# Nanobody mutations against NrdH-redoxin

The target is NrdH-redoxin from Clostridium.

Target sequence: MVKVYSTPTCPWCVKAKSYLKSQNIEFEDLNVQEDLKAREEMLNLSKQSGVPVINVDGNIVVGFDKPAIDNLLLNK

Starting nanobody, numbered sequentially along the chain: QVQLQESGGGLVQAGGSLRLSCVASGRSIDDQEMVWFRQAPGKERKFVAAIYYARGLAAESVKGRFTISRDNAKNTVHLQMNSLKPEDTAVYYCHSSEYGSMVMYWGKGTQVTVSS

Folding the sequences together gives this model.
């Protein structure tokens, strides 16, 4: 399961979600501006406060790091 | 360029209290998310508490014991730590970010040691 922690106006969050959609990858879109449980989860998992954060089956990617995302998703 | 300076750490007996301060220079923190993280020896850095404008959030392990607050006139964020336990021993880091981005800053940390 892929989770994306984002805020509505974050440009790199928009790019990350668009990339995942273009690769036909389903993901849970977690709005950490509105969902404080998701915000706390993101802060704990990523150990920092920036967005986007992408969780690919427990593997945390900070920022839209396309090579890291490709490695995790294509190795499945 | 933002610089963050923590202070208020030290040695305290279990059950005691400490008040940490983080003073920012270089820009106003009025529109920043301010976050405290902590790192115990040999462990990963963990979230403690965050504040964005007036909205506060605390980690479950410190909820009810720690309170985060901000004083925008002094460009300062505080962490009031009550009912301290030995497991609260760590270096506490002040962290600020432009909300909704990857632009962020870290302080150098202040040591908190809680003895039994």
């Amino acid at each position: 399961m892929v989770k994306v922690y984002s805020t509505p106006t974050c440009p790199w969050c928009v790019k990350a979600k668009s990339y995942l959609k273009s690769q036909n990858i389903e993901f849970e879109d977690l709005n950490v501006q509105e969902d404080l449980k998701a915000r706390e989860e993101m802060l704990n998992l990523s150990k920092q406060s920036g967005v986007p954060v992408i969780n690919v089956d427990g593997n945390i990617v900070v920022g839209f790091d396309k090579p890291a995302i490709d490695n995790l998703l294509l190795n499945k | 360029q933002v610089q963050l300076q923590e202070s208020g750490g030290g040695l305290v007996q279990a059950g005691g209290s400490l008040r940490l301060s983080c003073v920012a220079s270089g820009r106003s923190i009025d529109d920043q998310e301010m976050v405290w993280f902590r790192q115990a020896p040999g462990k990963e850095r963990k979230f403690v508490a965050a504040i964005y404008y007036a909205r506060g959030l605390a980690a479950e392990s410190v909820k009810g014991r720690f309170t985060i607050s901000r004083d925008n006139a002094k460009n300062t964020v505080h962490l009031q730590m009550n009912s301290l336990k030995p497991e609260d021993t760590a270096v506490y880091y002040c962290h600020s970010s432009e909300y909704g981005s990857m632009v962020m800053y870290w302080g150098k940390g202040t040591q908190v040691t809680v003895s039994s």

All structures and effects on binding described here are computed, not measured.

## Glu33 to Leu

The first design changes the binder's Glu33 to Leu in CDR1, where the glutamate forms a salt bridge with target Arg39. It ranks about level with the starting design, which is retained. Leucine rests against target Arg39 and Ser49. Gains nearby may be offset by losing the salt bridge and hydrogen bonds elsewhere, including the backbone pairing of binder Ser101 with target Val51.

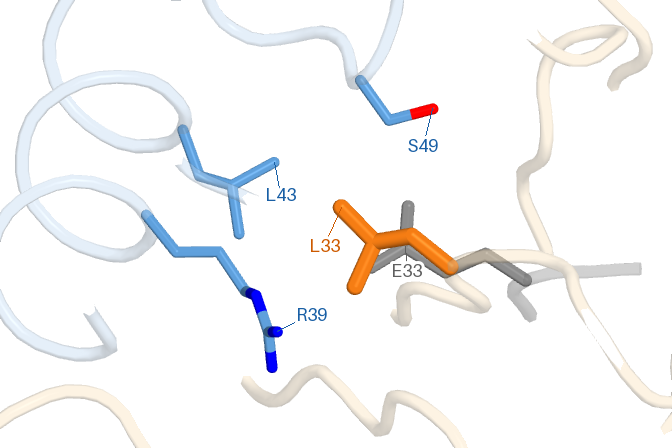
Glu33 to Leu, with the old side chain in gray, the new one in orange, and target Arg39, Leu43 and Ser49 in blue. The close-ups each come from a single predicted structure, whose polar contacts are dashed; the text counts only contacts that most of the models share.

## Ser97 to Lys

Binder Ser97, in CDR3, hydrogen-bonds to target Ser49 and is mutated to Lys. Predicted affinity falls. The lysine cannot be placed reliably, so crowding by its long, charged side chain is only a possible reason.

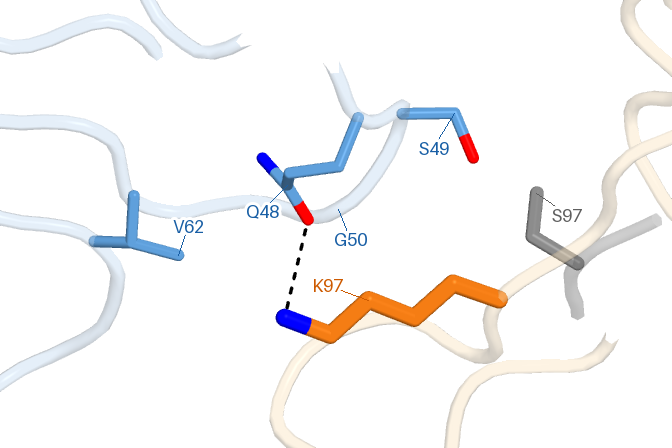
Ser97 to Lys, with target Gln48, Ser49, Gly50 and Val62.

## Met104 to Gln

In CDR3, Met104 to Gln replaces a side chain lying against target Gln48. The ranking is essentially unchanged, and the mutation is set aside. Glutamine hydrogen-bonds to Gln48, but binder His95 loses its bond to the backbone of target Ser49, perhaps cancelling the gain.

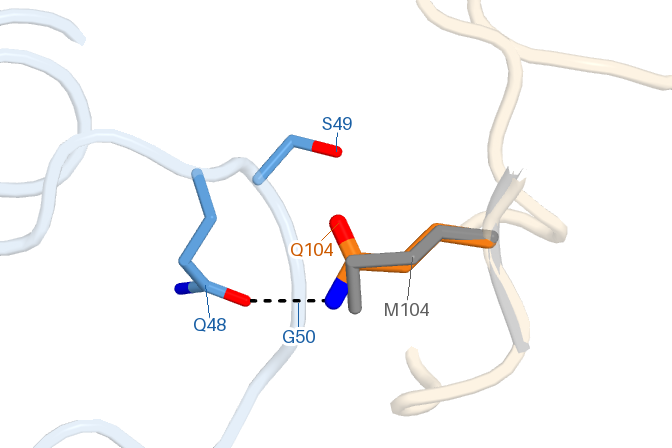
Met104 to Gln, with target Gln48, Ser49 and Gly50.

## Ser97 to Arg

This design exchanges binder Ser97, the partner of target Ser49, for Arg. It ranks lower than the starting design. As with lysine, the side chain's position is uncertain, but both results suggest that a long, positive residue fits poorly here.

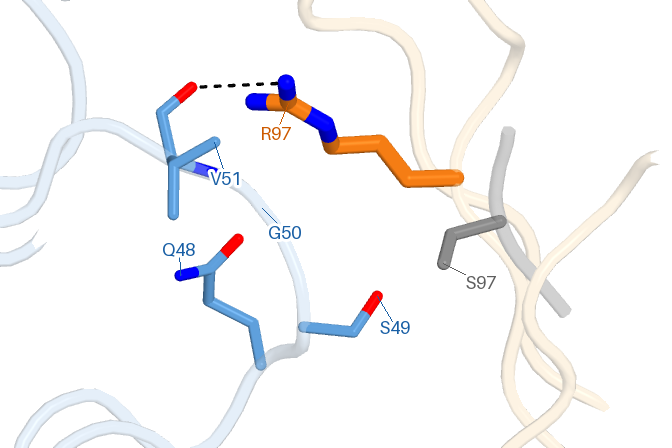
Ser97 to Arg, with target Gln48 through Val51.

## His95 to Asn

His95 of CDR3, which hydrogen-bonds to the side chain and backbone of target Ser49, becomes Asn. The design comes out ahead in the prediction and is now the best design so far. Asparagine keeps only the side-chain bond, so the contacts do not explain the gain. A compact amide may simply fit more easily.

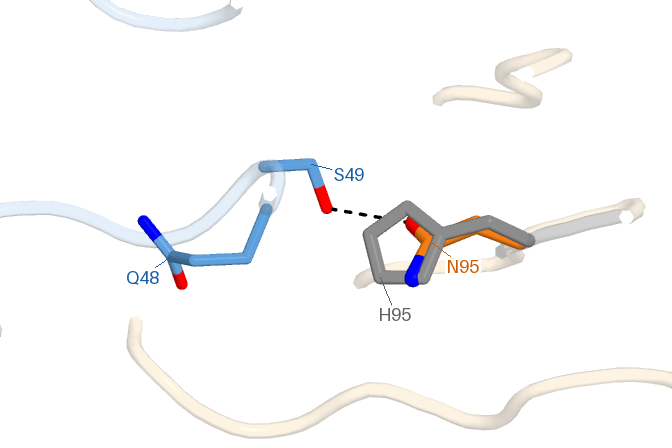
His95 to Asn, with target Gln48 and Ser49.

## Tyr99 to Phe

Tyr99 to Phe alters a CDR3 residue that contacts target Thr7, Gln33 and Arg39 and hydrogen-bonds to the backbone of Val32. Predicted affinity rises, and Phe99 is carried forward with Asn95. The ring keeps its packing partners without the hydrogen bond. The hydroxyl may have cost more to strip of water than its bond returned.

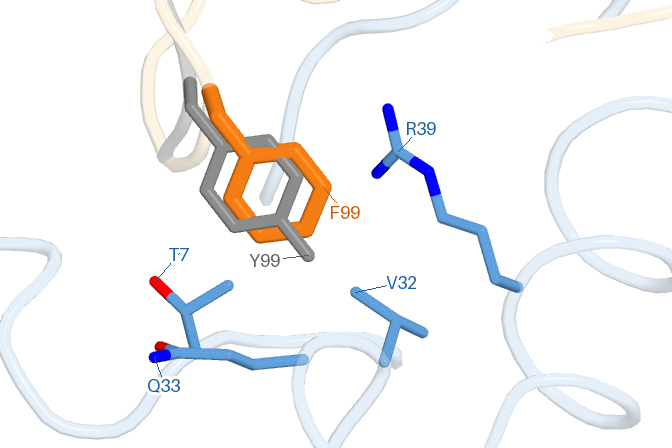
Tyr99 to Phe, with target Thr7, Val32, Gln33 and Arg39.

## Met102 to Tyr

Met102 in CDR3 lies across target Gly50, Val51 and Val62, and is changed to Tyr. This design ranks far lower than the best design so far. Tyrosine gives up those contacts and meets target Trp12 instead, suggesting that a rigid ring cannot settle where flexible methionine does.

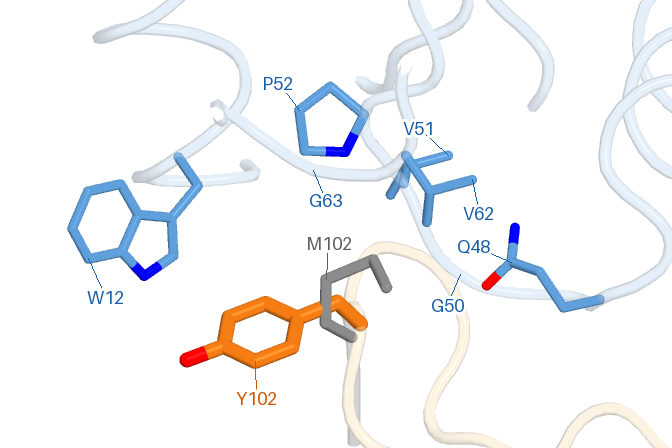
Met102 to Tyr, with target residues including Trp12, Gly50, Val51 and Val62.

## Gly100 to Arg

Gly100 to Arg adds a side chain where CDR3 only grazes target Thr7, Cys10 and Val51. The mutation is expected to reduce affinity. Arginine also reaches target Thr9 and Pro11, but all its contacts are faint, and binder Arg55 loses its packing against target Leu36. The added bulk seems to bring little in return.

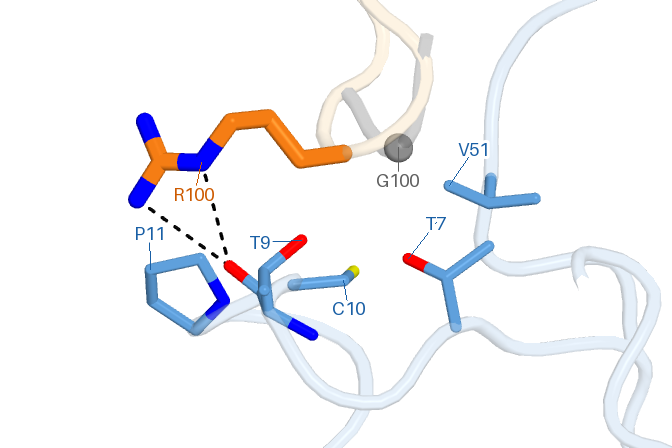
Gly100 to Arg, with target Thr7, Thr9, Cys10, Pro11 and Val51.

## Gly100 to Tyr

The same binder glycine, at the edge of target Thr7, Cys10 and Val51, next becomes Tyr. Predicted affinity falls sharply. The ring merely skims those residues, along with Thr9 and Pro11, and the contacts do not account for so large a drop.

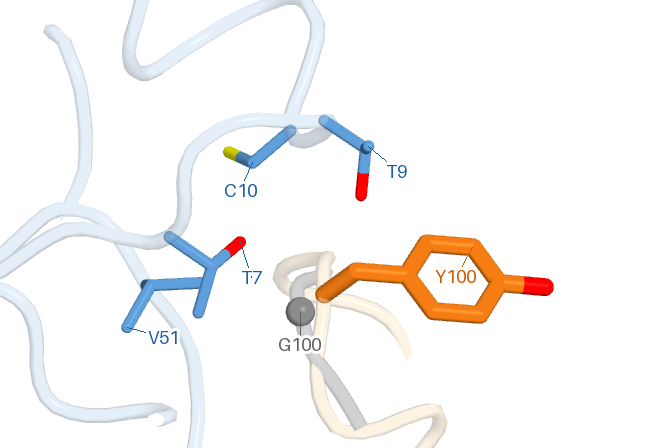
Gly100 to Tyr, with target Thr7, Thr9, Cys10 and Val51.

## Gly100 to Trp

Gly100 to Trp puts a larger ring at this lightly contacting binder position. The design comes out behind in the prediction, so glycine stays. Tryptophan does pack against target Cys10, and binder Met102 gains contact with target Gly63. Since every replacement tried ranks lower, the loop may depend on glycine's backbone freedom.

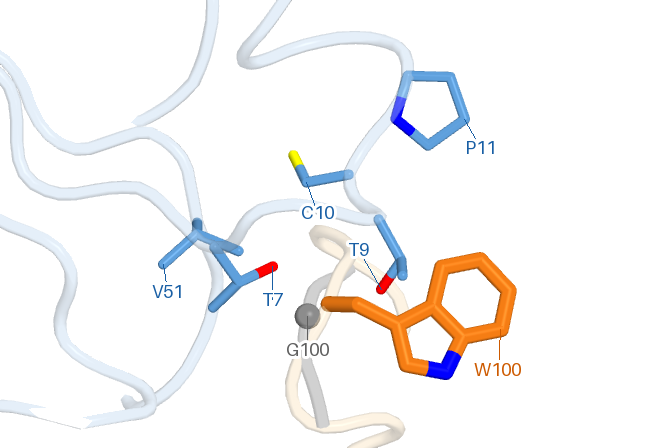
Gly100 to Trp, with target Thr7, Thr9, Cys10, Pro11 and Val51.

## Val35 to Gly

Val35 to Gly removes a CDR1 side chain that just brushes target Ser49. The design ranks lower and is dropped. Glycine makes no lasting target contact, and target Glu40 loses its packing with binder Phe47 while gaining a salt bridge to binder Lys63. Valine probably helps support the nanobody's binding face.

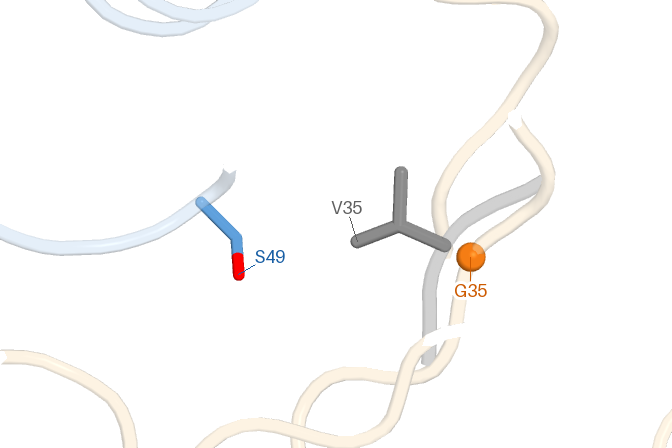
Val35 to Gly, with target Ser49.

## Ala59 to His

Ala59 in CDR2, in marginal contact with target Glu40, is mutated to His. Predicted affinity holds roughly steady, and alanine is retained. Histidine only grazes target Glu40 and Asn44, apparently too loosely to matter.

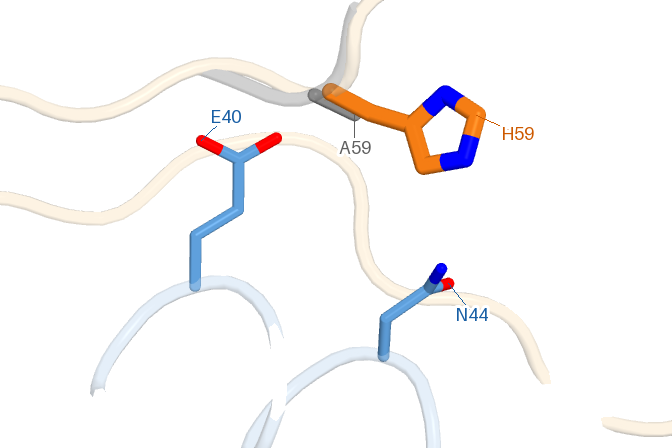
Ala59 to His, with target Glu40 and Asn44.

## Met104 to Gln, alongside Asn95 and Phe99

Binder Met104 still rests on target Gln48 when it is changed to Gln in the best design so far. This time the design ranks higher, and the mutation is kept. Glutamine hydrogen-bonds to target Gln48 and to both the side chain and backbone of Ser49. Replacing binder His95 may have freed that backbone for a new partner, although Phe99 also differs from the earlier attempt.

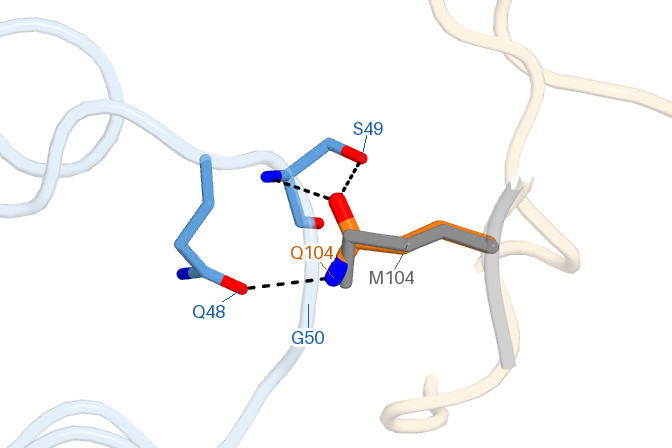
Met104 to Gln, with target Gln48, Ser49 and Gly50.

## Arg55 to Glu

Arg55 to Glu reverses the charge of a CDR2 residue that hydrogen-bonds to the backbone of target Gln33 and leans on Leu36. The change is expected to reduce affinity and is not kept. Glutamate preserves the Leu36 contact but loses the bond, plausibly because it is shorter and cannot donate a hydrogen bond as arginine does.

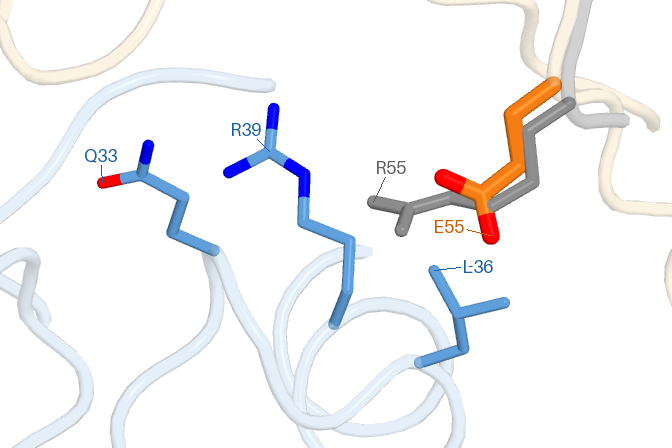
Arg55 to Glu, with target Gln33, Leu36 and Arg39.

## Asn95 to His

Binder Asn95, hydrogen-bonded to target Ser49, is returned to His. Predicted affinity falls, so asparagine remains. Histidine also bonds to Ser49, leaving the difference unexplained by contacts, but the result agrees with the earlier preference for the smaller residue.

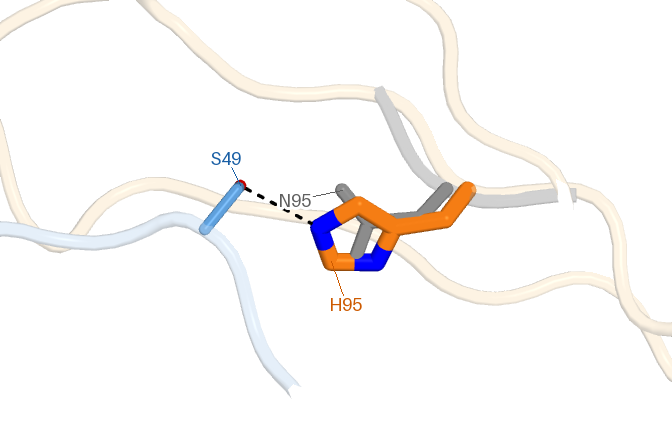
Asn95 to His, with target Ser49.

## Glu33 to Leu, alongside Asn95, Phe99 and Gln104

Binder Glu33, still in a salt bridge with target Arg39, becomes Leu in the best design so far. The design comes out ahead in the prediction and is carried forward. Leucine itself only brushes target Arg39 and Ser49. Binder Val35 now meets target Leu43, while binder Ser97 packs against target Ser49 and bonds to its backbone instead of its side chain. Binder Arg55 loses its bond to target Gln33. Unlike in the first design, the backbone pairing of binder Ser101 with target Val51 survives, which may let the neighboring gains count.

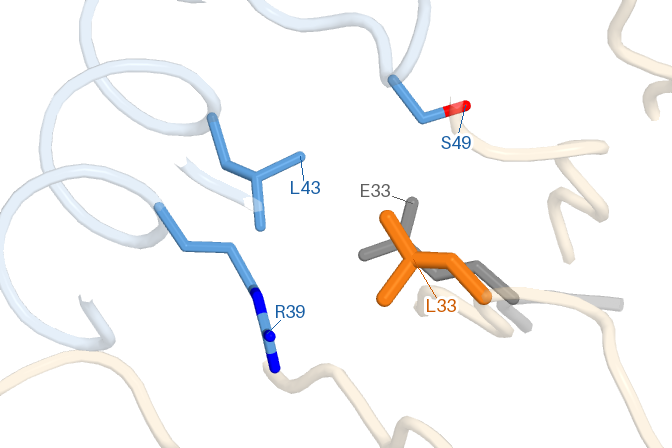
Glu33 to Leu, with target Arg39, Leu43 and Ser49.

## Met102 to Asn

Met102 to Asn changes the binder residue that covers target Gly50, Val51, Val62 and Gly63 and pairs backbone to backbone with Val51. The design ranks lower, and methionine stays. Asparagine scarcely reaches Val51, and binder Ser101 loses its backbone bond there, though binder Tyr52 gains a bond to target Gln33. A short, polar side chain probably cannot cover this nonpolar patch.

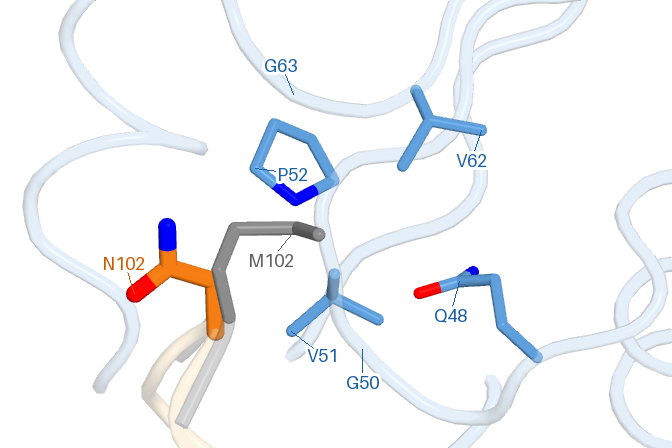
Met102 to Asn, with target residues including Gly50, Val51, Val62 and Gly63.

## The final design

The best design overall combines Glu33 to Leu, His95 to Asn, Tyr99 to Phe and Met104 to Gln. It ranks far higher than the starting nanobody, and its interface is predicted with confidence.

Final sequence: QVQLQESGGGLVQAGGSLRLSCVASGRSIDDQLMVWFRQAPGKERKFVAAIYYARGLAAESVKGRFTISRDNAKNTVHLQMNSLKPEDTAVYYCNSSEFGSMVQYWGKGTQVTVSS

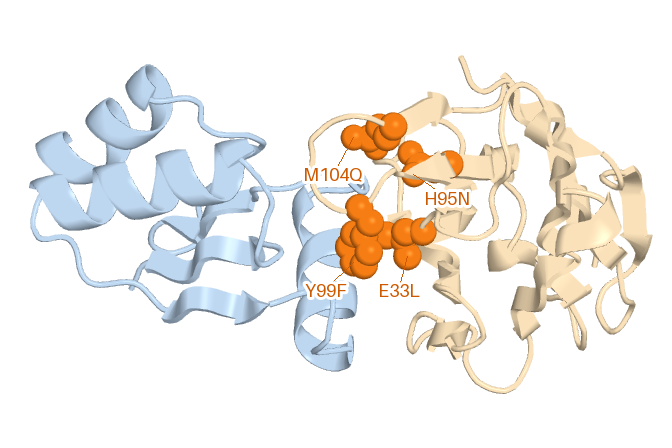
The final complex, with the target in pale blue, the binder in pale orange and the mutated side chains as orange spheres.

## What the predictions favor

The predictions favor a CDR3 fitted closely to the target loop from Gln48 to Val51. Around target Ser49, they prefer neutral hydrogen-bonding residues on the binder: compact Asn95 and Ser97, with Gln104. Beside these, they prefer flexible, nonpolar Met102 over target Val51 and Val62, and the plain ring of Phe99 against target Thr7, Val32, Gln33 and Arg39.

In CDR2, Tyr52, Arg55 and Leu57 meet the target helix around Leu36, Arg39 and Glu40. Framework residues Phe37, Glu44, Arg45, Phe47 and Trp106 extend the interface along that helix to target Lys47 and Gln48, though no design tests them.

On the binder, the predictions argue against long, positive residues at 97, bulky replacements for Gly100, Tyr or Asn at 102, Gly at 35 and Glu at 55. Leu33 and Gln104 are expected to enhance affinity only once other mutations are in place, so a neutral mutation can merit another try after its neighbors change.